A nanobody against a SelT/SelW/SelH family protein

An arginine near the end of a helix, set among acidic side chains, marked the site on this SelT/SelW/SelH family protein from an unclassified Psychrilyobacter. All structures here were computer models, and the effects on binding were predictions drawn from them, not measurements.

Target sequence: MKPVLSIEFCISCGYEKRALTLMETFVRLYKNDVSSFNLIPSSGGAFEIKFEDLLIFSKRSEDRFPITEELLRTLDEKIRDKK

Starting nanobody: EVQLVESGGGLVQAGGSLRLSCAASGFTISDNIMYWYRQAPGKEREWVAAISSSGDTAYADSVKGRFTISRDNSKNTVYLQMNSLKPEDTAVYYCNVRLRVSRGSYRDYWGQGTQVTVSS

Computed backbone of the complex, before any changes:
Amino acid sequence: MKPVLSIEFCISCGYEKRALTLMETFVRLYKNDVSSFNLIPSSGGAFEIKFEDLLIFSKRSEDRFPITEELLRTLDEKIRDKK
Amino acid sequence: EVQLVESGGGLVQAGGSLRLSCAASGFTISDNIMYWYRQAPGKEREWVAAISSSGDTAYADSVKGRFTISRDNSKNTVYLQMNSLKPEDTAVYYCNVRLRVSRGSYRDYWGQGTQVTVSS
């Protein structure tokens, strides 16, 4: 079964543009490898990225936004390892 | 042996264009995500563009709409078309691939880089 890729983001913080921009990259690169792409409105300064049940980036933990290329490298590895 | 060789850099005036090439050997580019990075003097290396195994593309916000990554699988070569160049695009540009060496183990391969200098 193909994995799910999600971005949970703080809507009241104004992170929707960041989330949409990042999701566009994910869709363009992984549309054939992922069963669904989820945007999850949230609060508390969240910007949390999950691949299935695995939290691959947490703004709550890192106190920064993710660097896109680091996410791409991690996702590429996770996708290749499922094959 | 895995090798990546960049070419096509040079000096160009602002608003101009350049096309970079990355000739790959020792692996098949269409089986992998291929990346372009750049590094300006005194700055961290930054991601510029990627092309997936399926041929889909993604770009850093700073270059979106101006740069185009592409490939020619028959030549095992990746390209970066750079239009509307700005002085802030001045950097050494690197081609990169991350190859699986065993399950759960990956290694980065980098070219030597090609210098792009954009004058005002």
């Amino acid at each position: 079964m193909k994995p799910v890729l999600s971005i949970e983001f703080c809507i009241s913080c104004g992170y929707e543009k960041r989330a949409l921009t990042l999701m566009e990259t994910f869709v363009r690169l992984y549309k054939n490898d992922v069963s669904s792409f989820n945007l999850i409105p949230s609060s508390g300064g969240a910007f949390e990225i999950k691949f299935e049940d695995l939290l691959i980036f947490s703004k709550r933990s890192e106190d920064r936004f993710p660097i896109t290329e680091e996410l791409l490298r991690t996702l590429d590895e996770k996708i290749r390892d499922k094959k | 042996e895995v090798q990546l060789v960049e070419s096509g850099g040079g000096l160009v005036q602002a608003g101009g264009s350049l096309r970079l090439s990355c000739a790959a050997s020792g692996f098949t580019i269409s089986d992998n995500i291929m990346y372009w990075y750049r590094q300006a003097p005194g700055k961290e290396r930054e991601w510029v563009a990627a092309i997936s195994s399926s041929g889909d593309t993604a770009y850093a916000d700073s270059v979106k709409g101006r740069f185009t990554i592409s490939r020619d699988n028959s030549k095992n070569t990746v390209y970066l078309q750079m239009n509307s160049l700005k002085p802030e695009d001045t950097a050494v540009y690197y081609c990169n691939v991350r190859l699986r060496v065993s399950r759960g183990s990956y290694r980065d391969y980098w070219g030597q880089g090609t210098q792009v200098t954009v004058s005002s």

Numbering runs sequentially along each chain. The arginine, R80, shared a helical stretch with E69, L72, R73, D76, E77 and D81, which met the binder's CDR1, CDR3 and framework. CDR2 faced the target's R28, L29 and K31. Each round mutated the binder's baseline, the best design so far.

In round 1, I33→D/R98→K ranked far lower than the starting design. I33 in CDR1 had rested against the target's D76, while R98 in CDR3 had paired with its E77. An aspartate beside D76 might be repelled, but the variant could not be placed reliably, leaving the cause uncertain.

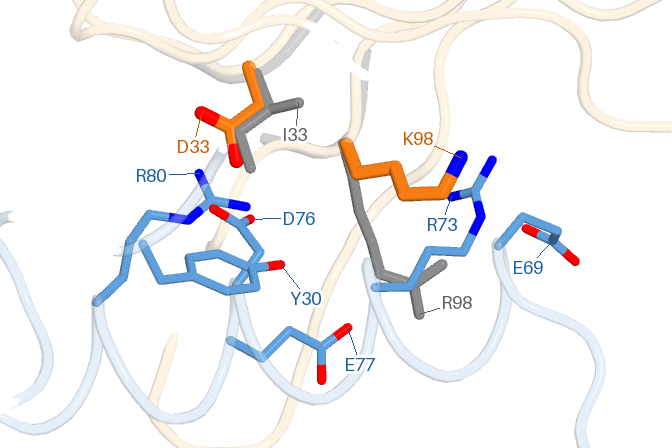
I33→D/R98→K is overlaid on the earlier pose near the target's D76 and E77, with old side chains gray, new ones orange and target residues blue. Dashes in these pictures mark polar contacts in a single prediction; the description keeps to bonds found in a majority of the models.

Round 2 tried N96→W/Y106→R in CDR3, which was predicted to be very harmful. N96 had hydrogen-bonded to the target's R73, and Y106 had lain across its E77, R80 and D81. No dependable pose emerged to show which replacement mattered.

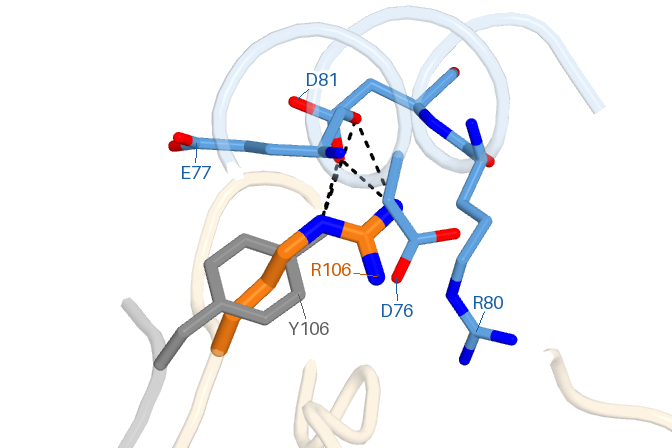
Y106→R is shown with the target's E77, R80 and D81.

D56→E/Y106→R ranked lower in round 3. In CDR2, E56 kept the salt bridge to the target's K31. R106 paired with the target's D81 but brought positive charge close to R80, where the ring had fitted. The binder's R100 and R103 lost their bonds to D81, suggesting that the new salt bridge came at its neighbors' expense.

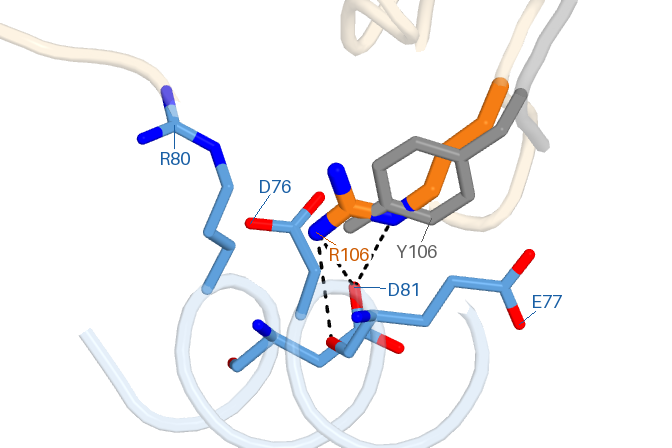
Y106→R appears beside the target's D76, E77, R80 and D81.

Round 4 introduced S52→N/R107→P, which ranked higher and became the baseline. In CDR2, serine had only grazed the target's L29, whereas the longer asparagine hydrogen-bonded to its backbone. Position 107 made no lasting contact either way, though proline may have stiffened CDR3. The binder's R98 now paired with the target's D76, while Y37 and N96 lost their bonds to R73. Neither mutation was tested alone.

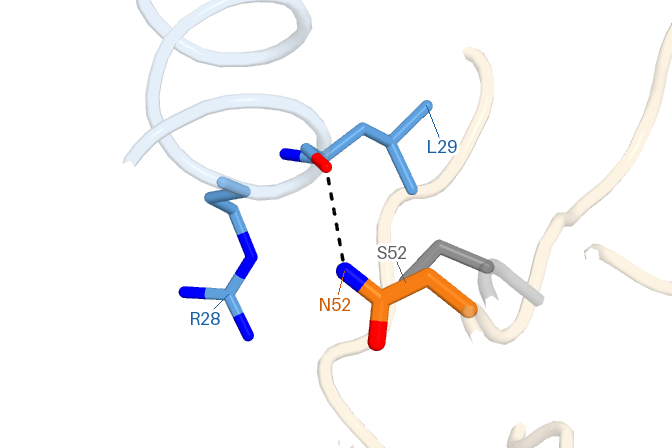
S52→N is drawn with the target's R28 and L29.

T57→M/G104→R, in round 5, was predicted to be harmful. T57 in CDR2 had hydrogen-bonded to the target's R28, and the backbone of G104 in CDR3 to its D81. The larger replacements merely brushed those partners, and the binder's R103 also let go of D81.

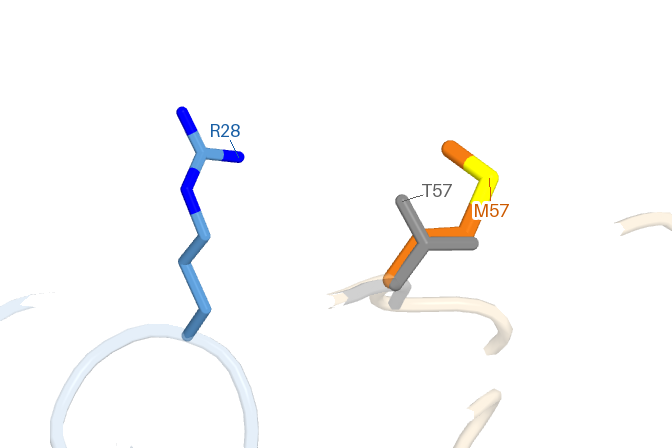
T57→M is shown near the target's R28.

In round 6, Y35→L/R98→K ranked much lower. Y35 in CDR1 had leaned on the target's L72, which the shorter leucine did not steadily reach. K98 paired with the target's E77 instead of D76 and remained near the like-charged R73. Leucine's hydrophobicity apparently could not replace the ring's reach, although lysine may have shared the blame.

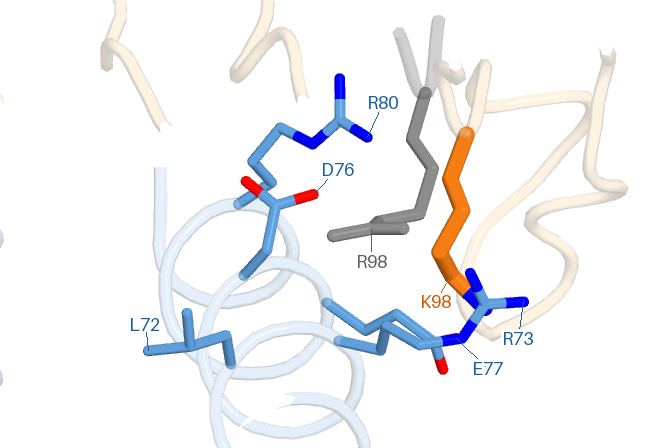
R98→K is set against the target's R73, D76 and E77.

Round 7 made R98→E/Y106→L, predicted to be strongly harmful. Reversing the charge at 98 won a salt bridge to the target's R73 but put an acid beside its D76, trading one repulsion for another. L106 touched the target's E77 while giving up the tyrosine's contacts with R80 and D81.

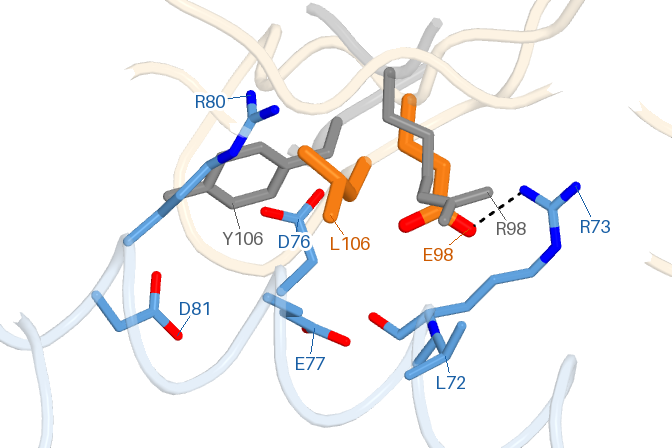
R98→E/Y106→L is shown with the target's R73, D76, E77, R80 and D81.

N32→S/R98→S ranked lower in round 8. The binder's N32, in CDR1, lost a faint contact with the target's R80. S98 kept the backbone hydrogen bond to R80 but no longer engaged R73 or D76. Serine removed the charge conflict, yet seemed too small to cover this surface.

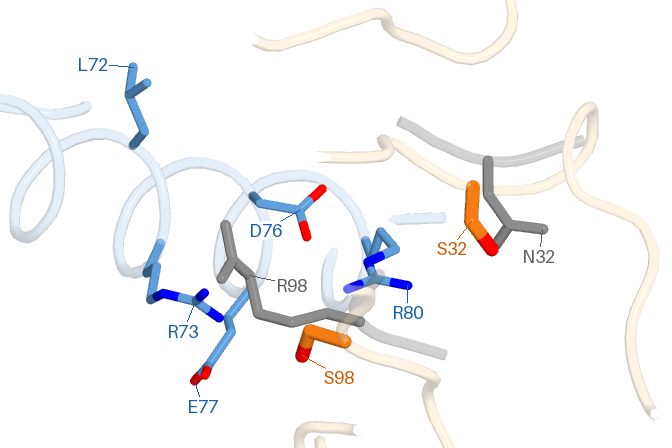
N32→S/R98→S appears near the target's R73, D76 and R80.

Round 9 brought Y35→R/T57→I, which ranked far lower. R35 left the target's L72 for a salt bridge with D76, which the binder's R98 relinquished for E77. I57 lost threonine's hydrogen bonds to the target's R28, and the binder's A50 slipped off L29. Lost nonpolar contact may have outweighed the new charge pairs.

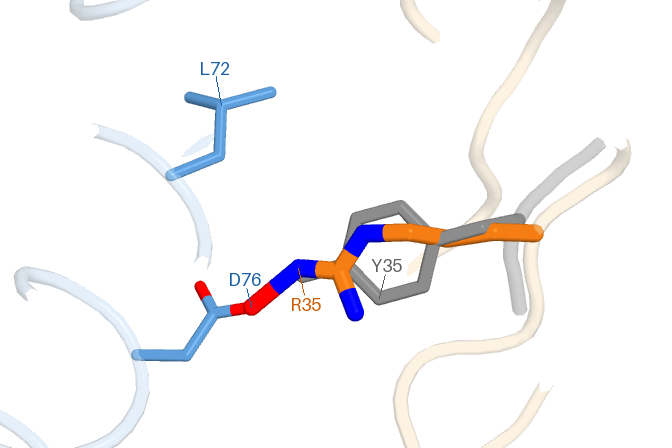
Y35→R is drawn with the target's L72 and D76.

In round 10, L99→W/D108→Q in CDR3 was predicted to be harmful. L99 had skimmed the target's R80, but the bulkier tryptophan found no stable partner. Neutral Q108 could not maintain the aspartate's salt bridge to the target's R73, and the binder's R98 lost its pairing with D76.

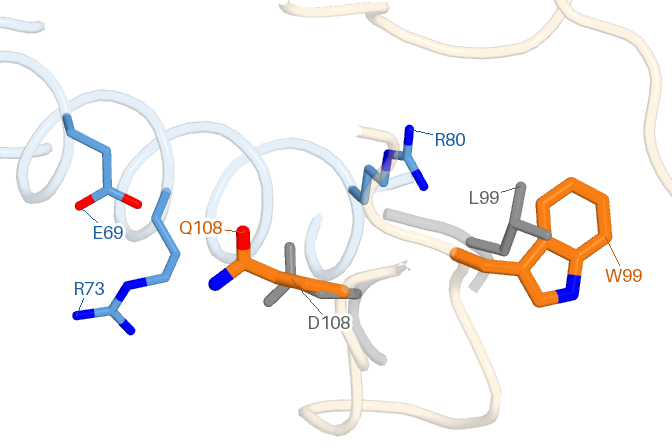
L99→W/D108→Q is shown with the target's E69, R73 and R80.

S54→D/D108→L ranked lower in round 11. In CDR2, D54 turned a light touch on the target's N32 into a hydrogen bond. However, L108 offered the target's R73 only nonpolar contact in place of a salt bridge, and the binder's T57 lost its bonds to R28. These losses plausibly exceeded the gain.

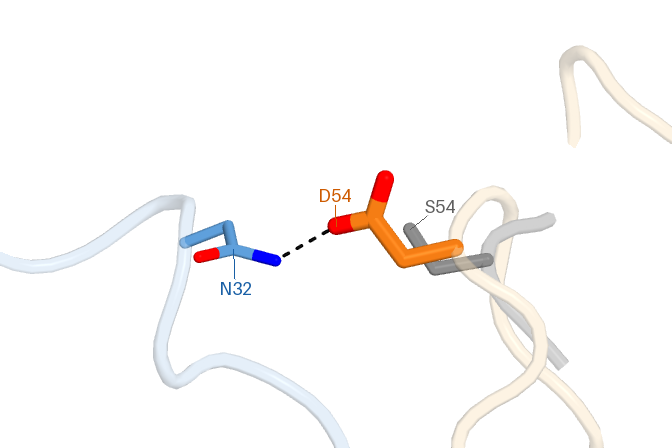
S54→D appears beside the target's N32.

Round 12 tested R98→Y/V101→I, which ranked much higher and became the baseline. Y98 settled against the target's D76, giving up a salt bridge but ending the repulsion with R73. The binder's Y35 gained a hydrogen bond to D76, and A58 met the target's R28 as T57 lost a bond there. Position 101 in CDR3 had no persistent contact before or after. A broad, neutral ring between opposite charges was the likelier explanation, though the mutations were never separated.

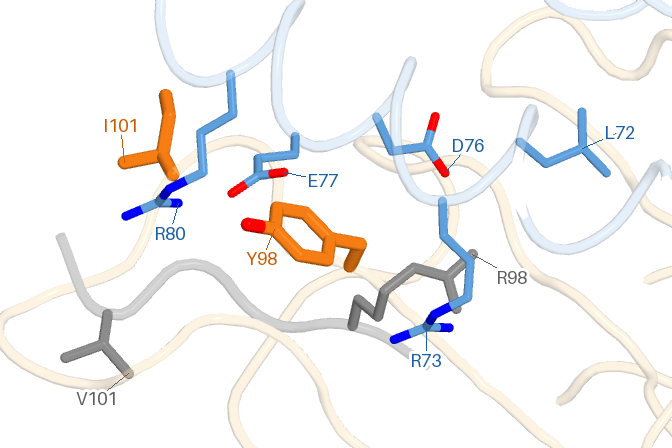
R98→Y/V101→I is shown with the target's L72, R73, D76, E77 and R80.

S105→D, in round 13, was predicted to be helpful and was carried forward. Neither serine nor aspartate at this CDR3 position touched the target consistently, so the contacts did not explain the gain.

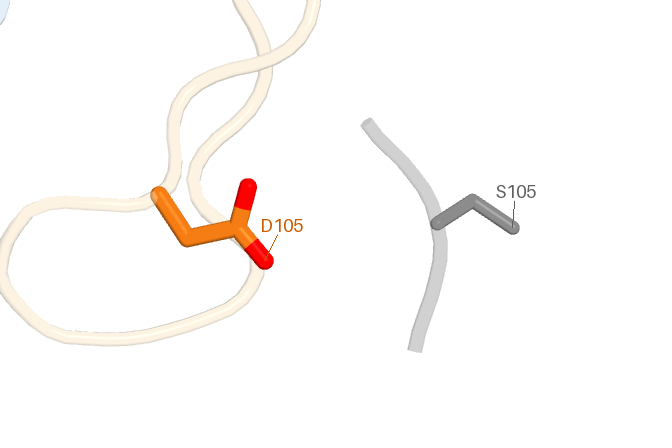
S105→D is shown with the old binder overlaid on the new pose and no target residue close enough to draw.

In round 14, T57→W ranked lower. Threonine by now only grazed the target's R28, and tryptophan added merely a glancing touch on L29. The contacts gave no clear cause, though every variant with a larger residue here had ranked lower.

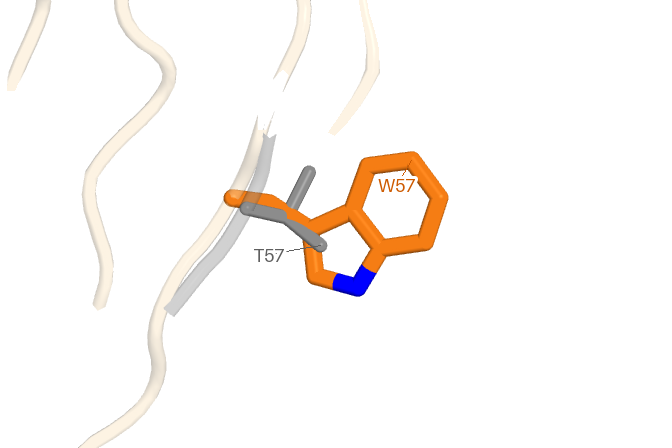
T57→W is shown with no target residue close enough to draw.

Round 15 combined I33→F/D108→W, predicted to be very harmful. F33 pressed against the target's Y30 and W108 against its R73, where the old side chains had made only faint contact. Yet the binder's A58 parted from the target's R28, hinting that the added bulk disturbed the fit elsewhere.

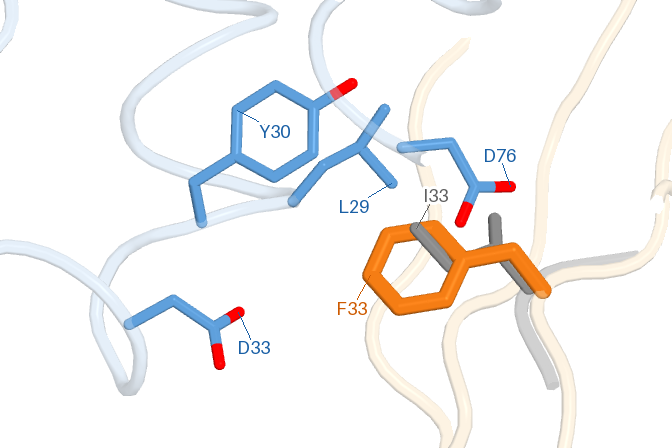
I33→F is drawn with the target's L29, Y30, D33 and D76.

Y35→R on its own ranked far lower in round 16. Arginine formed a salt bridge with the target's D76, but tyrosine had both hydrogen-bonded to D76 and covered L72. The binder's R45, W47 and A58 also lost contacts with the target's E69, T25 and R28, respectively, suggesting that the ring helped seat the wider interface.

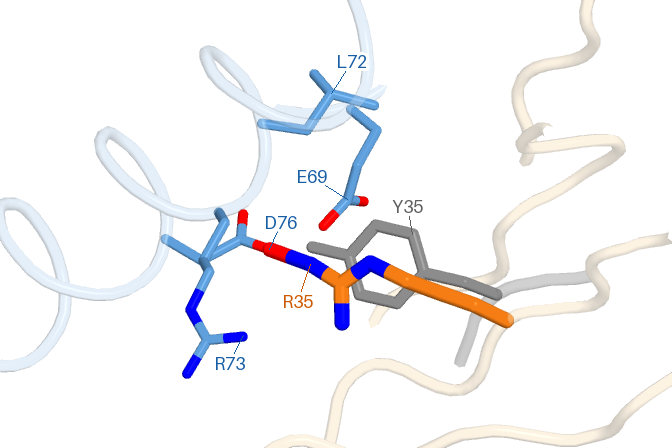
Y35→R appears with the target's E69, L72, R73 and D76.

Round 17 tried Y35→Q, which was predicted to be harmful. Glutamine scarcely reached the target's L72 and made no bond to D76, from which the binder's Y98 also withdrew. Like leucine and arginine, it seemed unable to combine a broad nonpolar face with a well-placed polar tip.

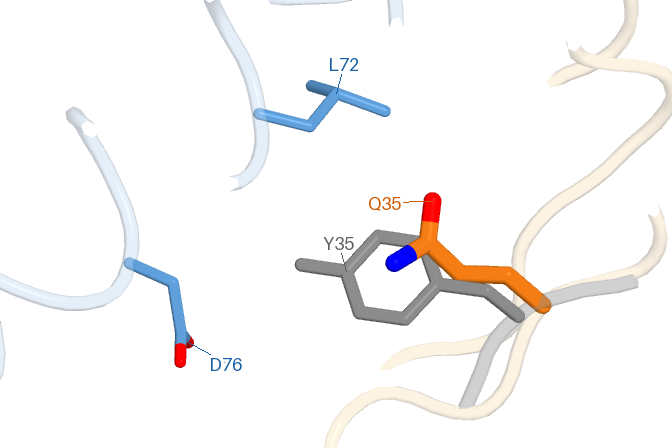
Y35→Q is shown with the target's L72 and D76.

The best design was the baseline from round 13, carrying S52→N/R98→Y/V101→I/S105→D/R107→P. It ranked far higher than the start, and its interface was predicted with confidence.

Final nanobody: EVQLVESGGGLVQAGGSLRLSCAASGFTISDNIMYWYRQAPGKEREWVAAINSSGDTAYADSVKGRFTISRDNSKNTVYLQMNSLKPEDTAVYYCNVYLRISRGDYPDYWGQGTQVTVSS

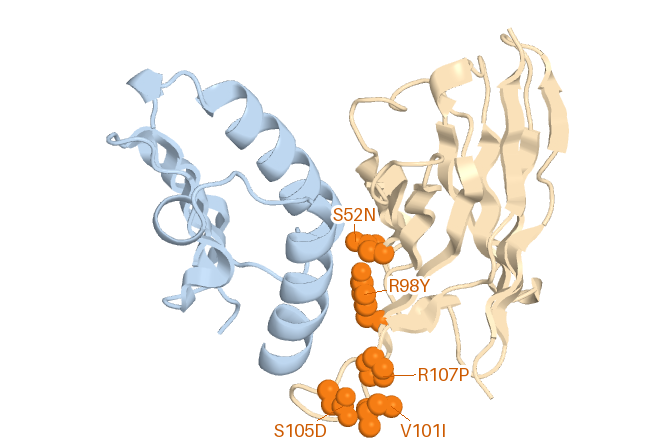
The final complex shows the target in pale blue and the binder in pale orange, with side chains that differ from the start as orange spheres.

Overall, the predictions favored binder tyrosines along the target's charged helix: Y35 covering L72 and bonding to D76, Y98 spanning R73 and D76, and Y106 lying across E77, R80 and D81. The evidence was most direct for Y35, which was mutated alone. The binder's W47, A50 and A58 supplied nonpolar contact around the target's T25, L29 and L72, while N52 reached the backbone of L29. Binder charges sat opposite complementary target charges, with R45 at E69, D56 at K31, K64 at E24 and R100 at D81. The favored designs also kept I33, T57, G104 and D108, and had aspartate at 105 for reasons the contacts did not reveal. What the predictions disfavored was extra bulk at 57, charged or small side chains at 98, and trading the ring at 35 or 106 for a salt bridge.